A binder for the PBECR2 nuclease fold domain-containing protein of Helicobacter pylori faces a chemically mixed site. Hydrophobic side chains on the target's strands and helix lie beside charged groups and loops, and any polar group that gives up water on binding needs a suitable partner in return. The starting design is a helical minibinder of 67 residues. Nothing here comes from a binding experiment: all structures and effects are computed predictions.

Target sequence: MSVEEFKQTLESVENKDRFLEHLKTRDNSDERLAALNLVEPILREPHIEIFIKDKDGTIKKEYIKAFKDENNTRLYMLITQDNDTILRTFIPKLNERYMRNHVRNADIIHSFIQPNRTAKSDNALSAVVVY

Starting binder: GMSFEEEFKEFMKIYKKNKGVKKIPKKIKKEMRKEFKLIYKDYKNGKIDYAELMFEGLILLSKFLNQ

Structure prediction before any mutation:
Amino acid sequence: MSVEEFKQTLESVENKDRFLEHLKTRDNSDERLAALNLVEPILREPHIEIFIKDKDGTIKKEYIKAFKDENNTRLYMLITQDNDTILRTFIPKLNERYMRNHVRNADIIHSFIQPNRTAKSDNALSAVVVY
Amino acid sequence: GMSFEEEFKEFMKIYKKNKGVKKIPKKIKKEMRKEFKLIYKDYKNGKIDYAELMFEGLILLSKFLNQ
Repeated sequence: MSVEEFKQTLESVENKDRFLEHLKTRDNSDERLAALNLVEPILREPHIEIFIKDKDGTIKKEYIKAFKDENNTRLYMLITQDNDTILRTFIPKLNERYMRNHVRNADIIHSFIQPNRTAKSDNALSAVVVY
Repeated sequence: GMSFEEEFKEFMKIYKKNKGVKKIPKKIKKEMRKEFKLIYKDYKNGKIDYAELMFEGLILLSKFLNQ
């Protein structure tokens, strides 16, 4: 998805230009911009929604979605503000440090999907289809 | 996270913060430990990485928070 195609999506988002400028300044900017097509699926149909209240009282939402191909699972995070009208940042391929830092500070956690694991099952992520 | 007990302690901290409680009822804690151990086993066996461990943990946590 090109930058211009992205700008035609997500009509409720007010800050697409500033969001794109922000992504261009981050480490791995090429990977982030190459994954812009995932922003809309993550925003509309996340797997997990996290609410975090910042020190200044600002409430952010952190959306997490897993995308699976063959034997690889990739986790993406989209951080929003102001009822999803502001996109703060987009993190491809969440790593240990990002997950640990963002999960520890969660004030509210909601999962839109059910746990796959039970005492009988040891293969919770066997499907190759993204939720 | 290095050990199961360290990671489970963090999992319980998040639960307590979200429920607004100082202690987790013994029955709930026992169930949480059982289910979290299954996820942690897959992580230790290399079936999933750490980010997946945390992802599955959050889904599990949401289950217990909604009981």

The binder's third helix runs across the site, with the first and second helices adding contacts on its flanks. Each round alters the running best, initially the starting design, and is compared with it.

Round 1 makes E7D in the first helix, where the glutamate forms a salt bridge with target R100. The substitution is predicted to be harmless but brings no gain, so E7 stays. Aspartate keeps the salt bridge, which suggests that either length of acidic side chain will do.

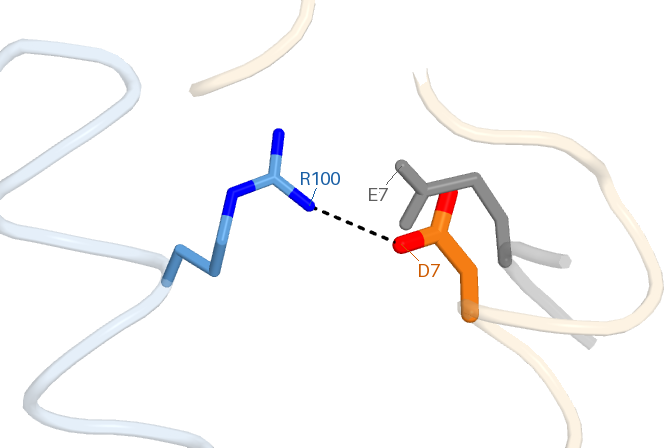
E7D beside target R100, with the old side chain in gray, the new one in orange and target residues in blue. The close-ups each come from a single predicted structure, whose polar contacts are dashed; the text counts only contacts that most of the models share.

Round 2 combines I59F and S62I in the third helix. Binder I59 rests against target I48, S111, I113, Q114 and P115, while binder S62 touches target S111 and hydrogen-bonds to its backbone. The pair is far inferior by the score and is dropped. The model cannot place this variant with confidence. Both side chains grow and a hydroxyl disappears, so crowding or a lost hydrogen bond could be responsible.

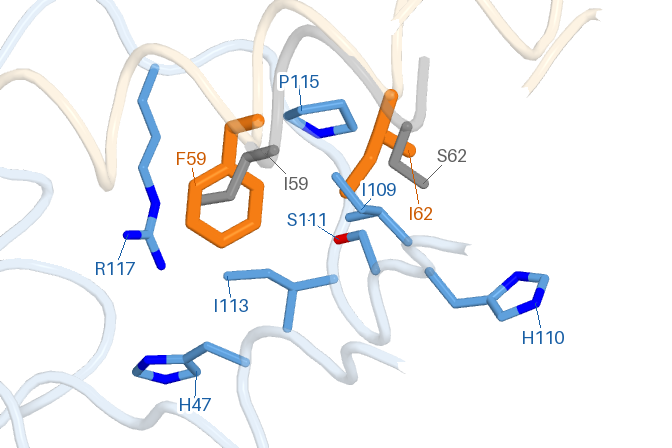
I59F and S62I with target H47, I109, H110, S111, I113, P115 and R117.

Round 3 tries L61I, at a leucine that only grazes target I109. The score is essentially unchanged, and the leucine remains. Isoleucine makes no lasting contact with the target, but there was probably little to lose here.

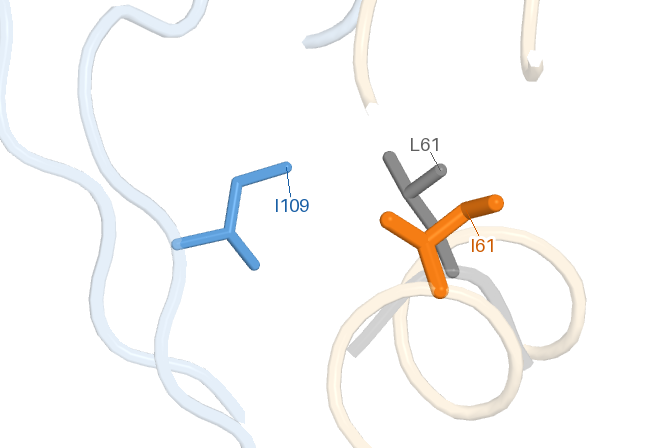
L61I near target I109.

In round 4, N18L replaces a first-helix asparagine that hydrogen-bonds to the backbone of target I109. The variant is predicted to bind more tightly and becomes the running best. Leucine lies against target D107 and I109. Nearby, binder K17 gives up its salt bridge with D107 and moves its backbone hydrogen bond from target N105 to R104. An exposed hydrogen bond competes with water, so covering nonpolar surface may be worth more at this spot.

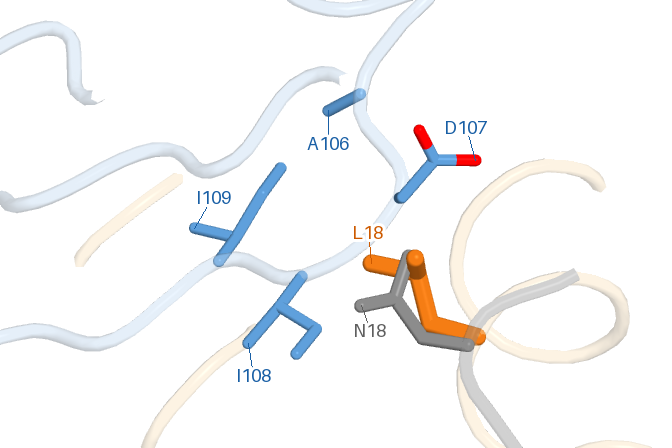
N18L beside target A106, D107, I108 and I109.

Round 5 turns to L58N, where the leucine sits among target I48, V103 and I109. This substitution is predicted to be very harmful and is discarded. Asparagine only brushes those residues, along with target M99 and S111. The likely cost is twofold: hydrophobic packing loosens, and an amide enters surroundings that poorly replace its water.

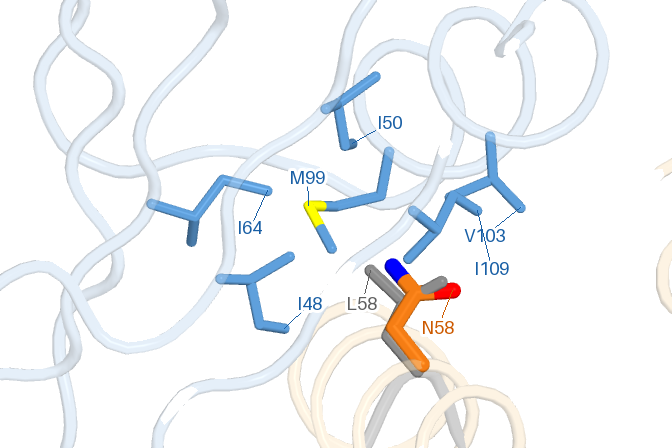
L58N among target I48, I50, I64, M99, V103 and I109.

Round 6 pairs L38K with I59L. Binder L38, in the second helix, leans on target R117, and I59 occupies its niche between target I48 and the stretch from S111 to P115. The design is predicted to bind much more weakly, and neither substitution is kept. Lysine finds no steady partner and could be repelled by the arginine. L59 still meets target I48, I113 and P115 but loses S111 and Q114, hinting that branching matters. Either substitution could account for the drop.

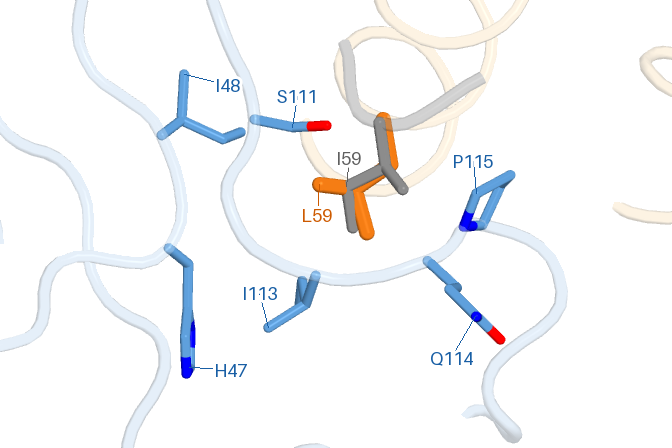
I59L with target H47, I48, S111, I113, Q114 and P115.

Round 7 introduces E7W at the glutamate paired with target R100. By the score the variant is far inferior, so E7 is retained. No reliable binding pose emerges. Since aspartate was tolerated, the trouble may be the missing negative charge, the bulk of the indole ring, or both.

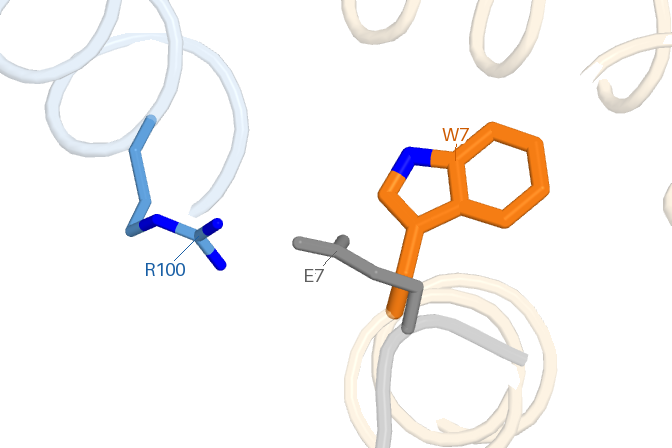
E7W near target R100, with the variant laid onto the earlier design's pose.

Round 8 brings F55K together with L61D. Binder F55 nestles among target H47, I48, I64, A66 and L75, whereas L61 just reaches target I109. The combination is predicted to be severely harmful and is set aside. The prediction settles on no trustworthy arrangement of the complex. Burying lysine in a largely hydrophobic pocket is a plausible cause, though aspartate could also destabilize the binder's helix.

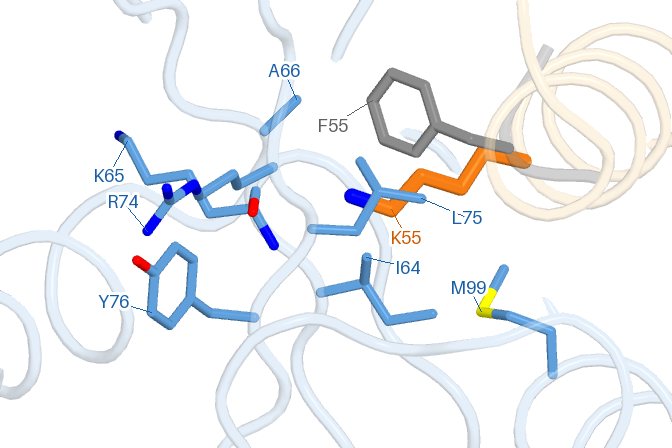
F55K near target I64, K65, A66, R74, L75, Y76 and M99, with the variant laid onto the earlier design's pose.

Round 9 makes E52F and G57S. Binder E52 touches and hydrogen-bonds to target T73, while G57 has no regular contact with the target. Together they are predicted to be helpful, and both enter the running best. F52 spreads over target A66, T73, R74, L75 and Y131, apparently extending the hydrophobic patch around binder F55. S57 still makes no steady contact, but serine favors a helix more than glycine does. The ring offers the more visible explanation, although the two effects are not separated.

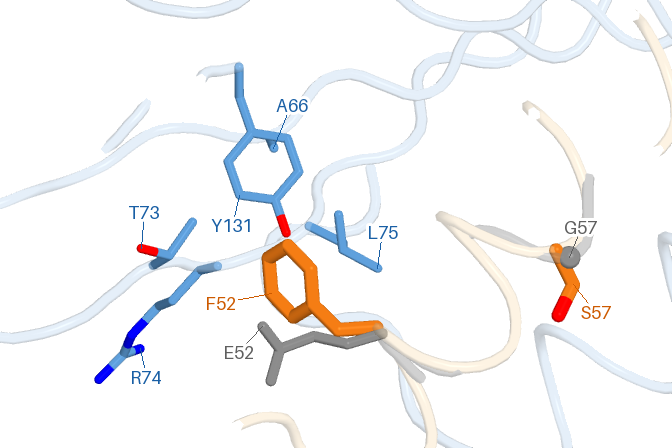
E52F and G57S with target A66, T73, R74, L75 and Y131.

Round 10 tests F55M, at a ring that now touches target Y131 as well as H47, I48, I64, A66 and L75. Binding is predicted to be much weaker, and phenylalanine stays. Methionine reaches neither A66 nor Y131, and binder F52 loses those same partners. Hydrophobicity alone seems insufficient: the broad, rigid ring may both fill the pocket and support its neighbor.

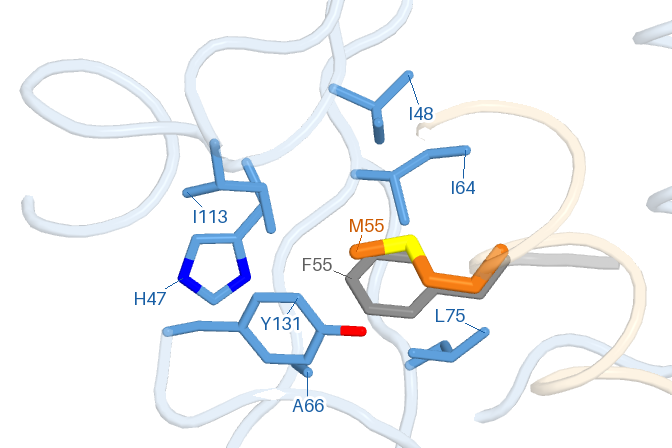
F55M among target H47, I48, I64, A66, L75, I113 and Y131.

In round 11, Y50A shortens a binder tyrosine that lies against target E96 and R100 and hydrogen-bonds to the latter. The result is superior by the score, and A50 is carried forward. Alanine touches only E96, while binder M54 gains contact with R100. Removing the ring may let the helices settle together more comfortably, and alanine suits a helix well. The contacts do not fully explain the gain, however, since binder L58 loses target I109 and binder E7 approaches the like-charged E96.

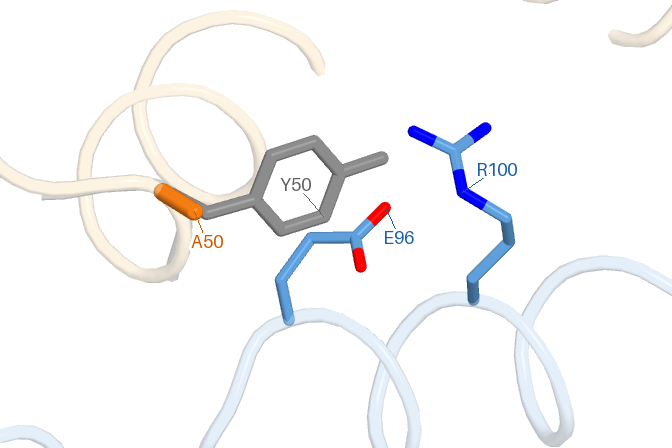
Y50A beside target E96 and R100.

Round 12 examines L61Y, where leucine is still in marginal contact with target I109. The substitution is predicted to be harmless, with no clear advantage, and is not adopted. Tyrosine packs against target V103 and I109, but binder M54 loses V103 and binder L18 loses target D107. The gains and losses may simply cancel.

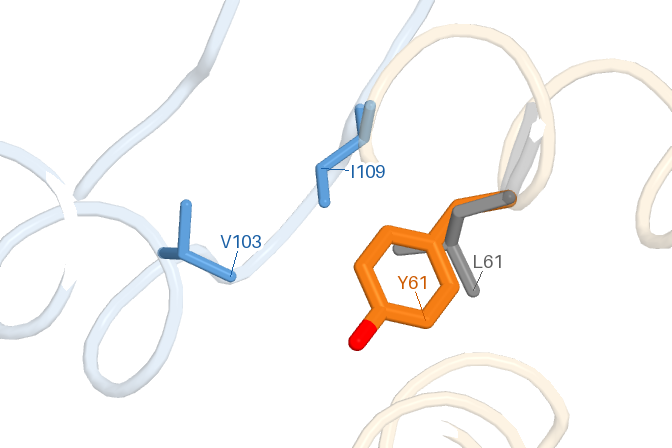
L61Y with target V103 and I109.

Round 13 makes M54D, at a methionine resting on M99, R100 and V103 of the target's helix. The variant is predicted to bind far more weakly and is rejected. The binder adopts a different pose, in which aspartate hydrogen-bonds to target S111 and forms a salt bridge with R117. These new bonds do not compensate, and the move suggests that a short, charged side chain cannot hold the nonpolar surface methionine covered.

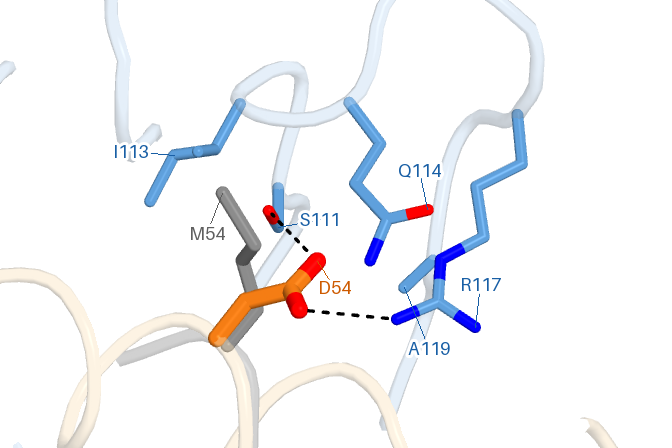
M54D with target S111, I113, Q114, R117 and A119, with the old binder laid onto the new pose.

Round 14 joins L38F to F55L. Binder L38 contacts target R117 and T118, and F55 fills the pocket of target H47, I48, I64, A66, L75 and Y131. The score marks this pair as greatly inferior, leaving the running best unchanged. F38 meets target R117 and A119 and makes a backbone hydrogen bond to R117, while binder E56 loses its salt bridge to that arginine. L55 keeps only I48 and L75 and picks up target V128. An underfilled pocket would agree with the methionine result, but L38F may contribute too.

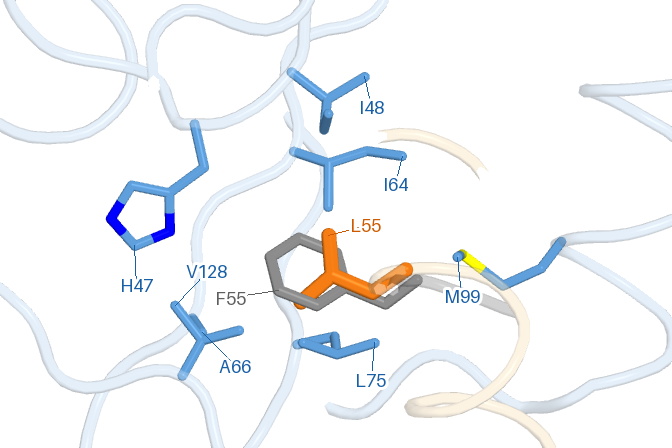
F55L among target H47, I48, I64, A66, L75, M99 and V128.

Round 15 applies I59Y to the isoleucine touching target I48, S111, I113, Q114 and P115. It is predicted to be strongly harmful, so I59 remains. Tyrosine gains hydrogen bonds to Q114 and the backbone of I113 but loses I48, and binder M54 and K63 lose target V103 and P115, respectively. The larger ring probably disturbs how the helix sits. Together with the paired phenylalanine and leucine variants, this points to a niche that suits the shape of isoleucine.

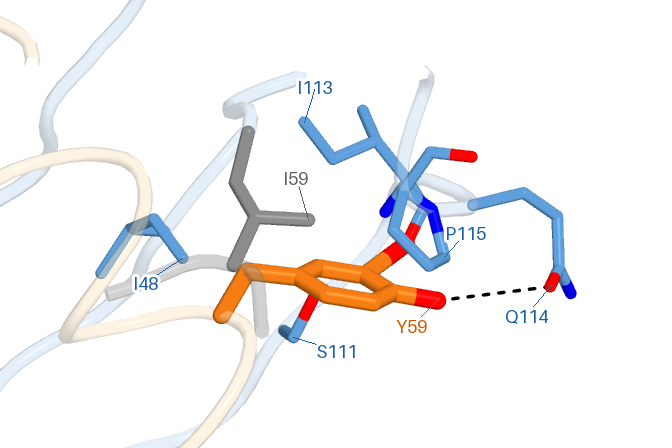
I59Y with target I48, S111, I113, Q114 and P115.

Round 16 tries K63Y, where the lysine lies against target P115. The two designs are about level by the score, and lysine is kept. Tyrosine touches the same proline, suggesting that either an aliphatic stem or a ring can supply this peripheral contact.

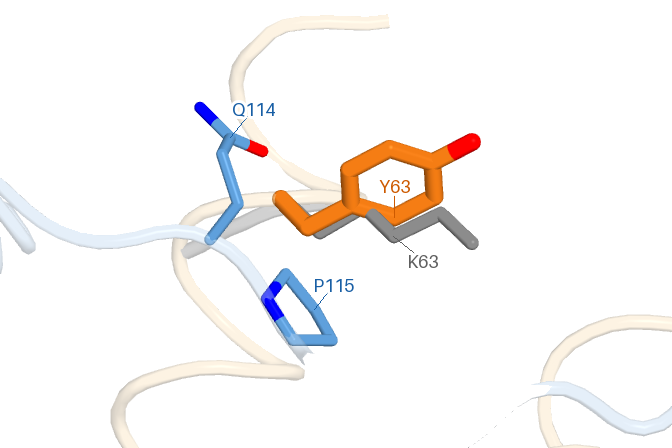
K63Y near target Q114 and P115.

Round 17 combines I39V and S62L. Binder I39 has only glancing contact with target R117, while S62 touches target H110 and S111 and hydrogen-bonds to the S111 backbone. Much weaker binding is predicted, and both substitutions are left behind. V39 skims R117 much as before. L62 contacts target I109, H110 and S111 but cannot make the hydroxyl's bond, and binder I59 loses S111. That makes position 62 the likelier cause, though it was never changed alone.

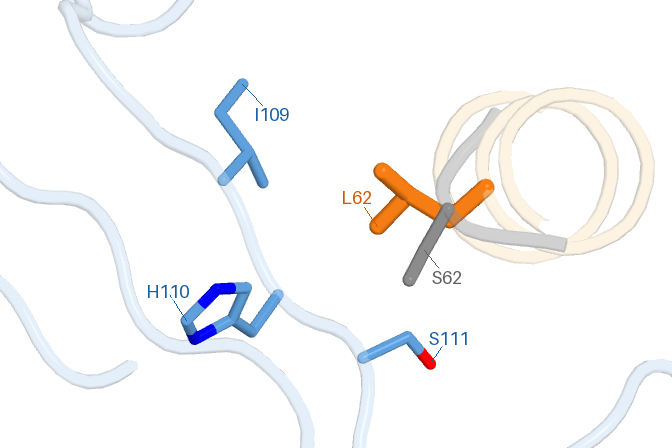
S62L with target I109, H110 and S111.

The best design overall is the one from round 11, carrying N18L, Y50A, E52F and G57S. It is far superior to the start by the score, and its interface is predicted with confidence.

Final binder: GMSFEEEFKEFMKIYKKLKGVKKIPKKIKKEMRKEFKLIYKDYKNGKIDAAFLMFESLILLSKFLNQ

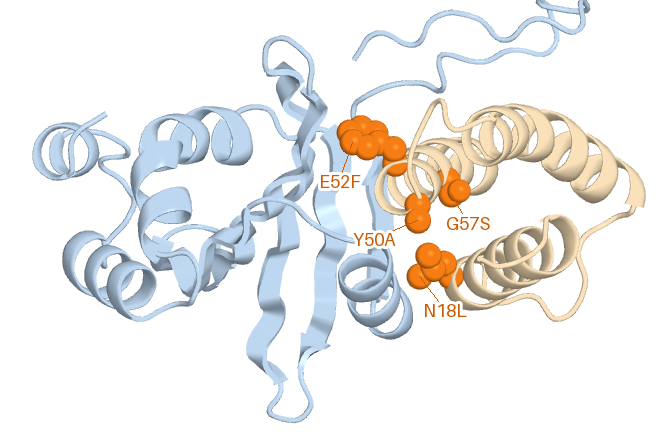
The whole final complex, with the target in pale blue, the binder in pale orange and side chains that differ from the start as orange spheres.

For this target, the predictions favor a closely fitted hydrophobic face on the binder's third helix. Position 54 suits methionine against target M99 and V103, and position 55 suits phenylalanine in the pocket around target I48, I64 and L75. Leucine at 58 covers target I48 and V103, and isoleucine at 59 fits between target I48 and the stretch ending at P115. Around this core, the predictions favor leucine at 18, alanine at 50 and, as a pair, phenylalanine at 52 with serine at 57. An acid at 7 facing target R100 appears worth keeping, as does, less certainly, serine at 62 bonded to the target's backbone. Positions 61 and 63 accept some variation without gain. The predictions argue against polar or charged groups in the core, a slimmer side chain at 55, an aromatic ring at 59 and tryptophan at 7. They also caution against adding hydrogen bonds at the expense of the central hydrophobic fit.